The site on the RNA polymerase sigma-70 factor, ECF subfamily, from Actinomycetes poses a mixed chemical problem. Its helices and loops present leucines, alanines and tyrosines, interspersed with charged side chains, most of them acidic. A binder has to cover the oily surface while leaving those charges either in water or beside a suitable partner.

The target sequence, which may represent one domain of the protein: MRYVAGVEKALAELESLDLDPYHLYHATRAELLGALGRGDEAREADQRALRLTTNPAEQALLEQRLRP

The starting design, a minibinder of 77 residues: SERIRQIKKFTLILKRFLRTFRRILRALRKAGASPAAIRHVKLRIHFNKAFHRGVILDAGGSEEEVEAEEAALEAEN

Structure prediction before any mutation:
């Protein structure tokens, strides 16, 4: 229980930041959403991160994560 | 700038994520958790380390700062 509550708090803290155009913000949101079992939202956040990234290594990580 | 300030706040949040995942990994190992559960948490640590590295560099940090931060986090465990 402490893990889930900690993840929810961290997600709320992250979302309070004004970093919407920053790809790593969305990639991290996806990680937290996935940890909470919110898989559809996690995939949506990873897709947004992929659209925003220009770094090939980060693209590869996100593409690996988005595989079914 | 305001963007850099926000990125630095984000860095602190990422460090807490990494600490949390490492504590979970330690607890799973003590409990004798399945190899699959351990691999899952290790993969999440791997991704969050990569993200943390990217954020440090984007904030104007160096590879040396990345290595120092990673070493400090490892030393906490």
């Amino acid at each position: 229980m402490r893990y889930v509550a900690g993840v929810e708090k961290a997600l709320a803290e992250l979302e309070s930041l004004d970093l919407d155009p920053y790809h790593l913000y969305h990639a991290t949101r996806a990680e937290l959403l996935g940890a909470l079992g919110r898989g559809d939202e996690a995939r949506e956040a990873d897709q947004r991160a992929l659209r925003l990234t220009t770094n090939p290594a980060e693209q590869a990580l996100l593409e690996q994560r988005l595989r079914p | 700038s305001e963007r850099i300030r926000q990125i630095k706040k984000f860095t602190l949040i990422l460090k807490r994520f990494l600490r949390t995942f490492r504590r979970i990994l330690r607890a799973l190992r003590k409990a004798g958790a399945s190899p699959a559960a351990i691999r899952h948490v290790k993969l999440r640590i791997h991704f969050n380390k990569a993200f943390h590295r990217g954020v440090i560099l984007d904030a104007g940090g160096s590879e040396e700062e990345v290595e120092a931060e990673e070493a400090a986090l490892e030393a906490e465990n």

All structures here are computed, and each change in binding expresses how a structure prediction model rates that variant's interface, with nothing measured in the laboratory.

Two binder helices meet the target. Helix 1 lays Phe10, Ile13, Leu14 and Phe17 against the largely nonpolar surface around target Leu14 and Thr28. Helix 2 brings Arg44 and Asn48 to target Glu31, and Phe51, Val55 and Asp58 to the region around target Tyr22 and Leu24. Each candidate mutates the working design, the best binder so far, and is compared with it.

## Candidate 1: Phe17→Ile

Phe17→Ile is predicted to improve binding greatly. The phenylalanine on helix 1 touches target Ala10, Thr28 and Leu32, whereas isoleucine keeps only Leu32. Elsewhere, binder Gln6 gains a hydrogen bond to the backbone of target Asp18, and binder Asp58 comes near the similarly charged target Glu58. A smaller hydrophobic side chain may let the helix settle better, though the contacts alone do not explain so large a gain. Ile17 enters the working design.

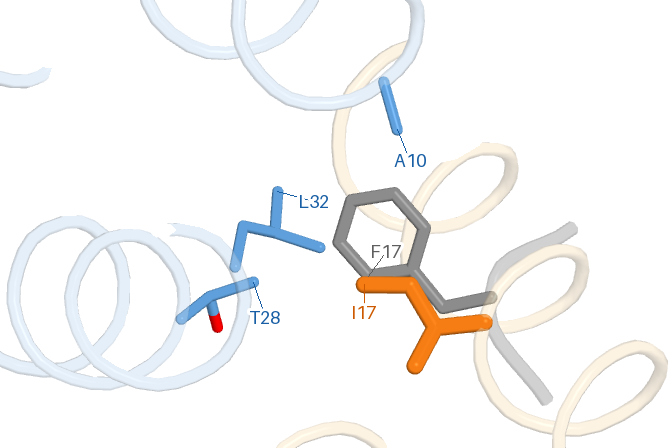
Phe17→Ile, with the old side chain in gray, the new one in orange, and target Ala10, Thr28 and Leu32 in blue. Here and below, any dashes link polar atoms that lie close in one sampled model; the text follows the consensus of the predictions, so the two can differ.

## Candidate 2: Ala50→Leu/Phe51→Tyr

Ala50→Leu/Phe51→Tyr gives a large predicted loss. On helix 2, Ala50 only grazes target Leu61, while Phe51 rests against target Leu24, Ala27 and Arg65. The candidate cannot be placed reliably on the target. Leucine may crowd the interface, or the tyrosine hydroxyl may be buried without a partner, but the two effects cannot be separated.

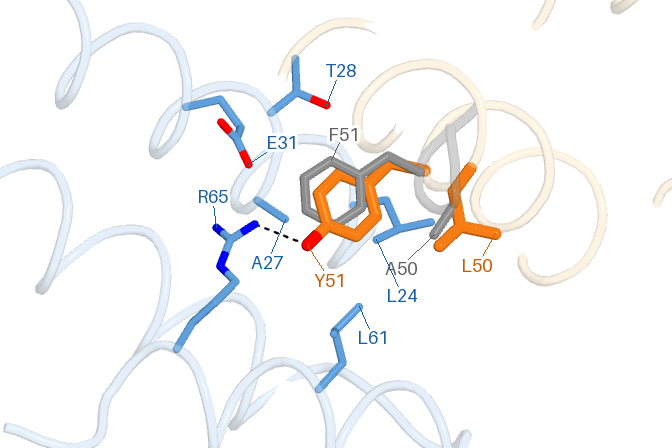
Ala50→Leu/Phe51→Tyr among target Leu24, Ala27, Thr28, Glu31, Leu61 and Arg65.

## Candidate 3: Phe21→Val

Phe21→Val is predicted to impair binding severely. The helix 1 phenylalanine lies against target Glu31, and with valine no dependable binding geometry emerges. A short side chain that branches next to the backbone may fill this space poorly and support the helix less well. Phe21 stays.

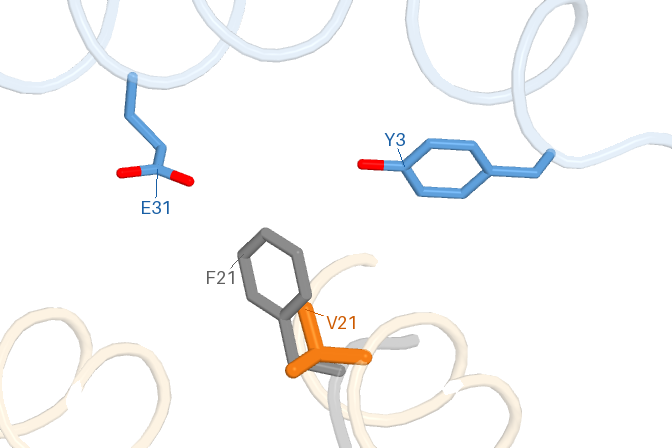
Phe21→Val overlaid on the earlier pose, near target Tyr3 and Glu31.

## Candidate 4: Val55→Ala

A large predicted loss follows Val55→Ala. Valine on helix 2 nestles against target Tyr22 and Leu24, while the alanine variant has no well-defined position on the target. A lone methyl group probably leaves that hydrophobic patch underfilled, and the mutation is dropped.

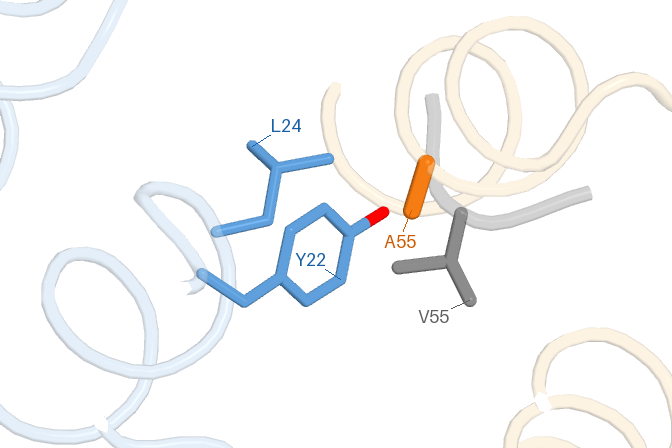
Val55→Ala superimposed on the earlier pose, beside target Tyr22 and Leu24.

## Candidate 5: Arg44→Ile

Arg44→Ile is predicted to impair binding sharply. Arginine on helix 2 forms a salt bridge with target Glu31, but isoleucine makes no lasting contact with the target. The binder shifts: its Asn48 no longer lies against target Glu31, and its Phe51 leaves target Arg65. Binder Asp58 also moves away from target Glu58, evidently too little relief to compensate. The salt bridge appears to help hold this helix in place.

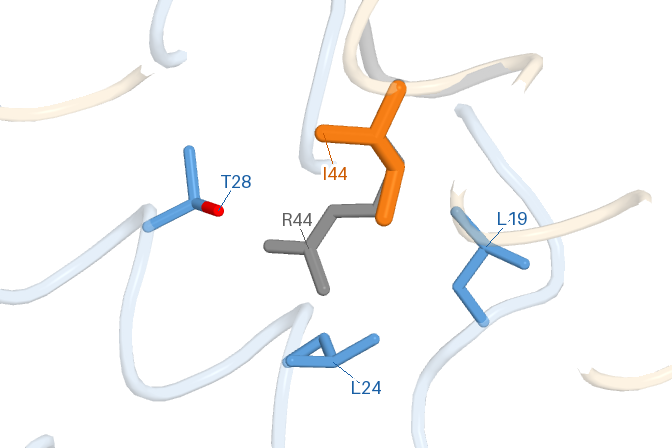
Arg44→Ile with the old binder laid onto the new pose, showing target Leu19, Leu24 and Thr28.

## Candidate 6: Arg44→Gln

For Arg44→Gln, the result is a predicted loss. Glutamine still touches target Glu31 but cannot pair charges with it. The binder moves, bringing its Arg16 against target Glu13 and the likewise positive target Lys9, while binder Gln6 and Lys9 lose contacts along the target loop from Leu17 to Leu19. A neutral polar side chain seems only a partial substitute, and the working design keeps Arg44.

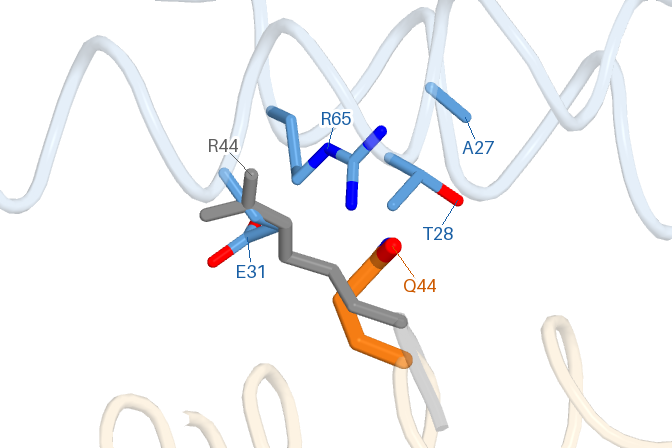
Arg44→Gln with the old binder fitted onto the new pose, near target Ala27, Thr28, Glu31 and Arg65.

## Candidate 7: Asp58→Thr

Asp58→Thr brings a large predicted loss. Aspartate on helix 2 sits against target Tyr22 and hydrogen-bonds to it, despite the nearby negative charge of target Glu58. Threonine would remove that repulsion, yet the complex becomes uncertain. The carboxylate's interaction with the tyrosine may be worth more than the repulsion costs.

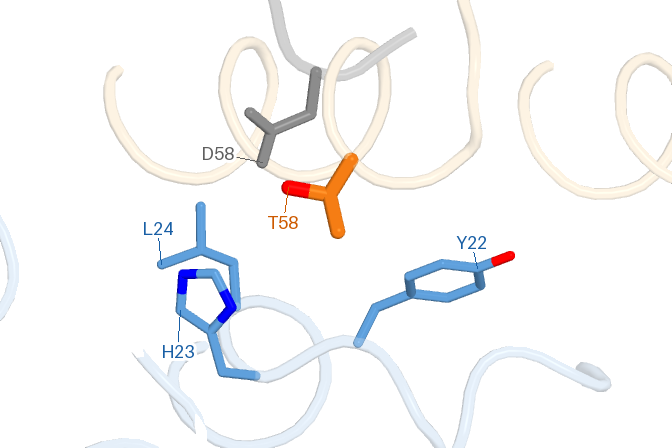
Asp58→Thr next to target Tyr22, His23 and Leu24.

## Candidate 8: Phe10→Asn/Asp58→Leu

The pair Phe10→Asn/Asp58→Leu is predicted to impair binding heavily. Phe10 on helix 1 occupies a pocket of target Leu14, Leu19, Tyr22, Leu24, Tyr25 and Thr28. Asparagine would put a polar amide into those mostly nonpolar surroundings, and leucine at 58 cannot hydrogen-bond to target Tyr22. No credible arrangement is found, and either mutation could be responsible.

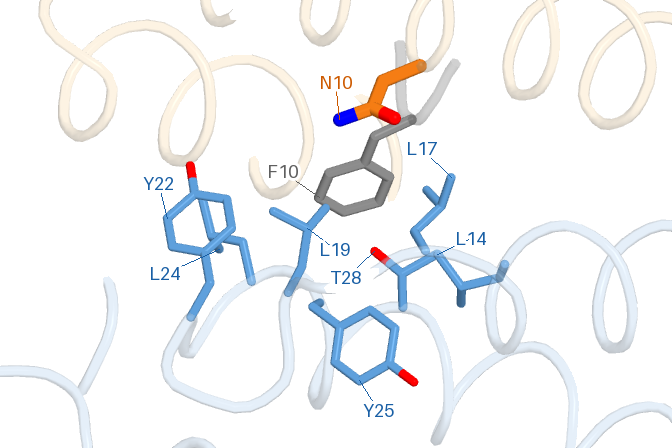
Phe10→Asn overlaid on the earlier pose, amid target Leu14, Leu17, Leu19, Tyr22, Leu24, Tyr25 and Thr28.

## Candidate 9: Arg16→Val/Leu43→Glu

With Arg16→Val/Leu43→Glu, the predicted loss is large. Arg16 on helix 1 forms a salt bridge with target Glu13, and Leu43 on helix 2 just brushes target Gln64. The candidate's placement is unresolved. Losing the charge pair, weakening helix 1 with valine, or replacing a leucine that might support the binder's fold could each contribute.

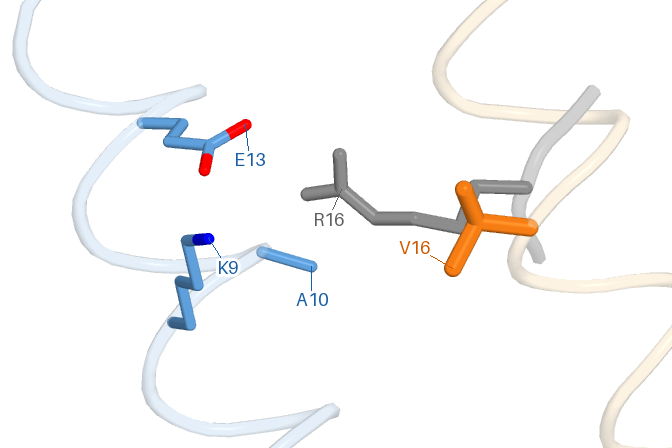
Arg16→Val mapped onto the earlier pose, near target Lys9, Ala10 and Glu13.

## Candidate 10: Ala50→Pro

Ala50→Pro is predicted to impair binding greatly. Alanine has only a glancing contact with target Leu61, yet the proline variant finds no reliable seat. The likely cause lies in the backbone: proline lacks the amide hydrogen that a helix needs, and may distort helix 2 right beside binder Phe51.

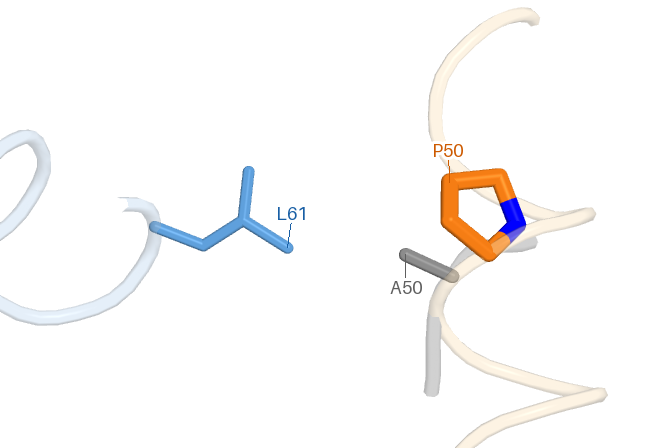
Ala50→Pro superimposed on the earlier pose, opposite target Leu61.

## Candidate 11: Phe10→Leu

Phe10→Leu yields a large predicted gain. Leucine retains the contacts with target Leu19, Tyr22, Tyr25 and Thr28 and gives up those with target Leu14 and Leu24. Binder Ile17 now reaches target Glu31, and binder Asp58 is no longer close to target Glu58. The pocket may suit a hydrophobic side chain less bulky than a rigid ring, letting the rest of the interface adjust. Leu10 joins Ile17 in the working design.

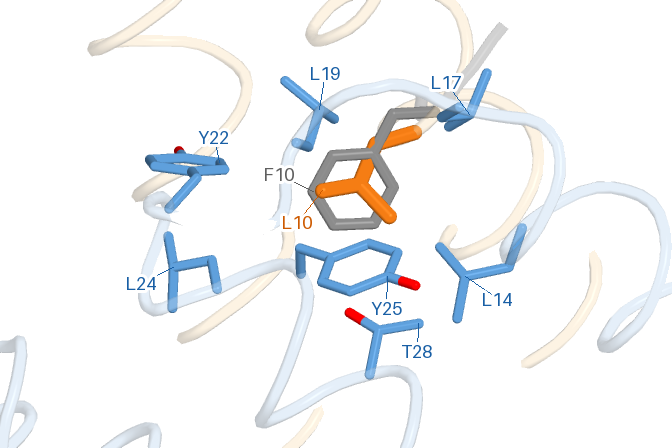
Phe10→Leu surrounded by target Leu14, Leu17, Leu19, Tyr22, Leu24, Tyr25 and Thr28.

## Candidate 12: Val55→Ala

Val55→Ala, now tried alongside Leu10, again produces a large predicted loss. Valine still covers target Tyr22 and Leu24 in the working design, and trimming it once more leaves the complex poorly defined. The need for bulk here appears to hold with either residue at binder position 10.

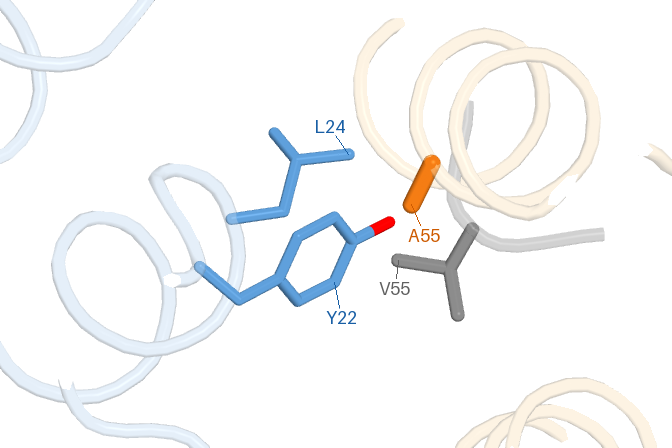
Val55→Ala laid onto the earlier pose, with target Tyr22 and Leu24.

## Candidate 13: Ile13→Arg/Leu43→His

Ile13→Arg/Leu43→His is predicted to impair binding severely. Ile13 on helix 1 leans on target Glu13 and Leu14, while Leu43 only skims target Gln64. Arginine could in principle pair with the glutamate, but no trustworthy complex results. Charge beside the target leucine is a plausible cause, although the histidine may share responsibility.

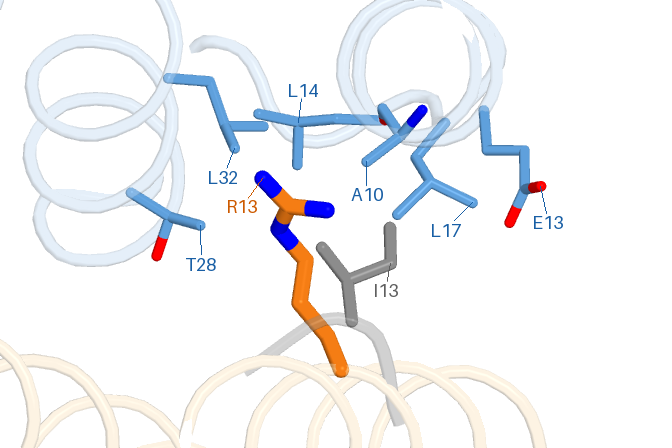
Ile13→Arg overlaid on the earlier pose, among target Ala10, Glu13, Leu14, Leu17, Thr28 and Leu32.

## Candidate 14: Phe51→Tyr/Asp58→Met

A large predicted loss accompanies Phe51→Tyr/Asp58→Met. Phe51 now sits among target Leu24, Ala27, Leu62 and Arg65, where an added hydroxyl may fit badly, and methionine cannot reproduce the hydrogen bond from Asp58 to target Tyr22. The new geometry is too uncertain to read. Both candidates containing Tyr51 fare poorly, but neither tests it alone.

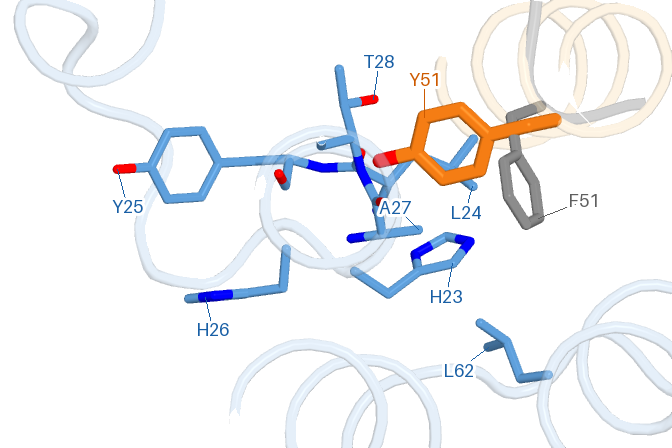
Phe51→Tyr mapped onto the earlier pose, beside target His23 through Thr28 and Leu62.

## Candidate 15: Thr20→Ile

Thr20→Ile is predicted to impair binding by a wide margin. Threonine on helix 1 touches target Tyr3, whereas isoleucine engages target Val7 and Leu32, and the binder shifts. Binder Ile13, Ile17 and His40 pick up target Leu17, Thr28 and Arg65, respectively, but binder Gln6 loses its hold on target Leu17, Asp18 and Leu19. The new hydrophobic contacts may draw the binder out of a better overall alignment. Thr20 stays.

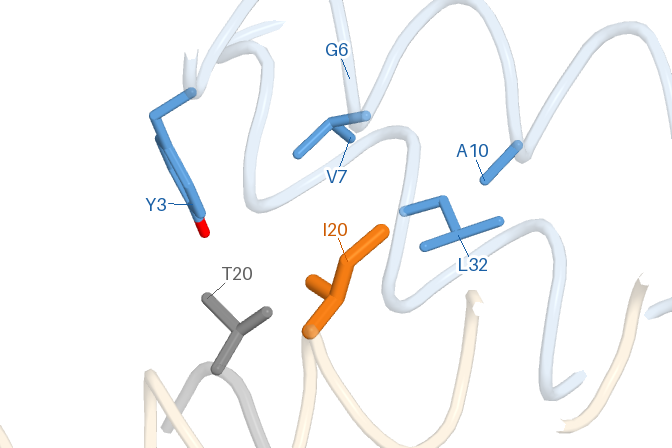
Thr20→Ile near target Tyr3, Gly6, Val7, Ala10 and Leu32.

## Candidate 16: Glu2→Arg/Phe21→Leu

Glu2→Arg/Phe21→Leu is predicted to improve binding. At the start of helix 1, Glu2 has no persistent target partner, while arginine lies against target Asp18 and forms a salt bridge with it. Leu21 touches target Glu31 more lightly than phenylalanine does, and binder Gln6 loses its hydrogen bond to the backbone of target Asp18. The new charge pair is a reasonable explanation, but its effect is not isolated. Both mutations pass into the working design.

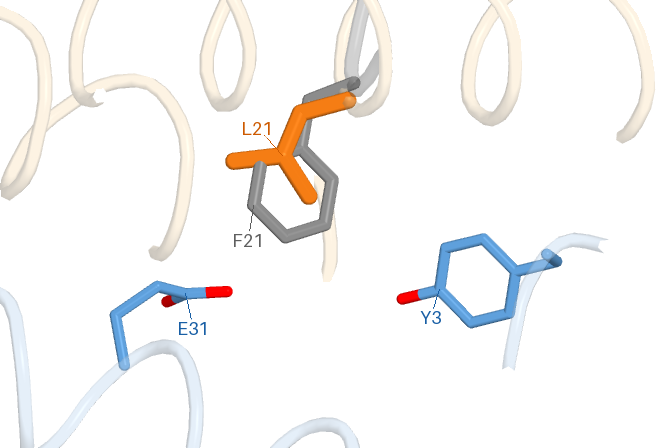
Phe21→Leu alongside target Tyr3 and Glu31.

## Candidate 17: Arg2→Lys/Arg16→Tyr

Arg2→Lys/Arg16→Tyr leaves predicted binding essentially unchanged. Lysine preserves the salt bridge to target Asp18. Tyrosine gives up the one to target Glu13, instead hydrogen-bonding to the backbone of target Gly6 and Val7 and resting on target Gly6 and Ala10. These exchanges may roughly balance, and the working design retains both arginines.

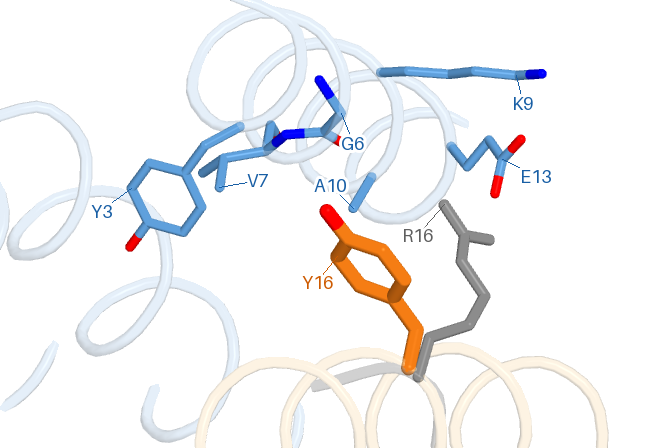
Arg16→Tyr with target Tyr3, Gly6, Val7, Lys9, Ala10 and Glu13.

## Candidate 18: Val55→Met

Val55→Met results in a large predicted loss. Methionine keeps valine's contacts with target Tyr22 and Leu24 and extends to target Leu19. Binder Phe51 gains contact with target Glu58, while binder His46 parts from target Leu61. The contacts do not readily explain the size of the loss. Taken with the alanine results, it suggests a space that closely matches valine.

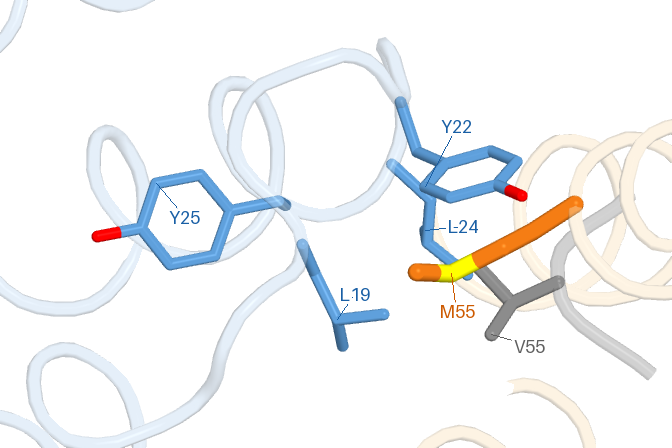
Val55→Met with the old binder laid onto the new pose, showing target Leu19, Tyr22, Leu24 and Tyr25.

## Candidate 19: Ile13→Lys

Ile13→Lys is predicted to impair binding greatly. Isoleucine fits against target Glu13 and Leu14, and the lysine variant has no convincing placement. This single mutation echoes the candidate containing Arg13: despite the neighboring glutamate, the position seems to need nonpolar bulk more than positive charge.

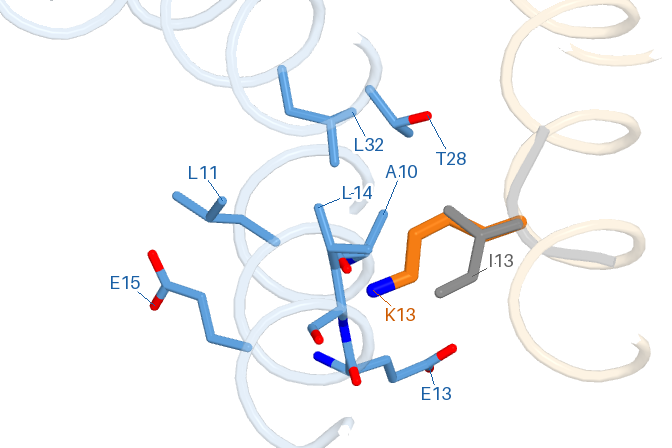
Ile13→Lys superimposed on the earlier pose, near target Ala10, Glu13, Leu14, Thr28 and Leu32.

## The resulting design

The best design is candidate 16, which carries Glu2→Arg/Phe10→Leu/Phe17→Ile/Phe21→Leu and shows a large predicted gain over the start, with a confidently modelled interface.

Its sequence: SRRIRQIKKLTLILKRILRTLRRILRALRKAGASPAAIRHVKLRIHFNKAFHRGVILDAGGSEEEVEAEEAALEAEN

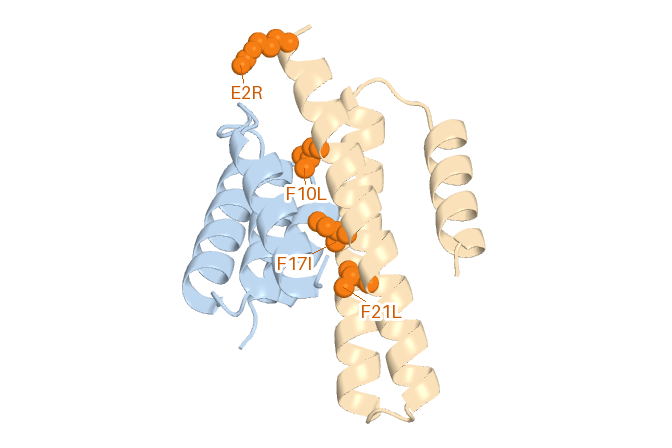
The whole final complex, with the target in pale blue, the binder in pale orange, and side chains that differ from the start as orange spheres.

On binder helix 1, the predictions favor a stripe of medium-sized aliphatic side chains. Leu10 in the pocket by target Tyr22 and Tyr25, and Ile17 by target Leu32, each outperform phenylalanine, with binder Ile13 and Leu14 between them. On helix 2, the favored design keeps Phe47 against target Leu61, Phe51 against target Leu24 and Ala27, and a valine at 55 over target Tyr22 and Leu24.

Around that core, the predictions favor matched polar partners: binder Arg44 for target Glu31, binder Asp58 for target Tyr22, and probably arginine or lysine at position 2 for target Asp18. Position 16 appears able to use either arginine or tyrosine. They disfavor positive charge at 13, isoleucine at 20, valine at 21, uncharged replacements at 44, proline at 50, threonine at 58, and shrinking or lengthening the side chain at 55. In these models, the target rewards side chains that fit their space and keep both helices seated, and extra hydrophobic contact alone does not ensure a gain.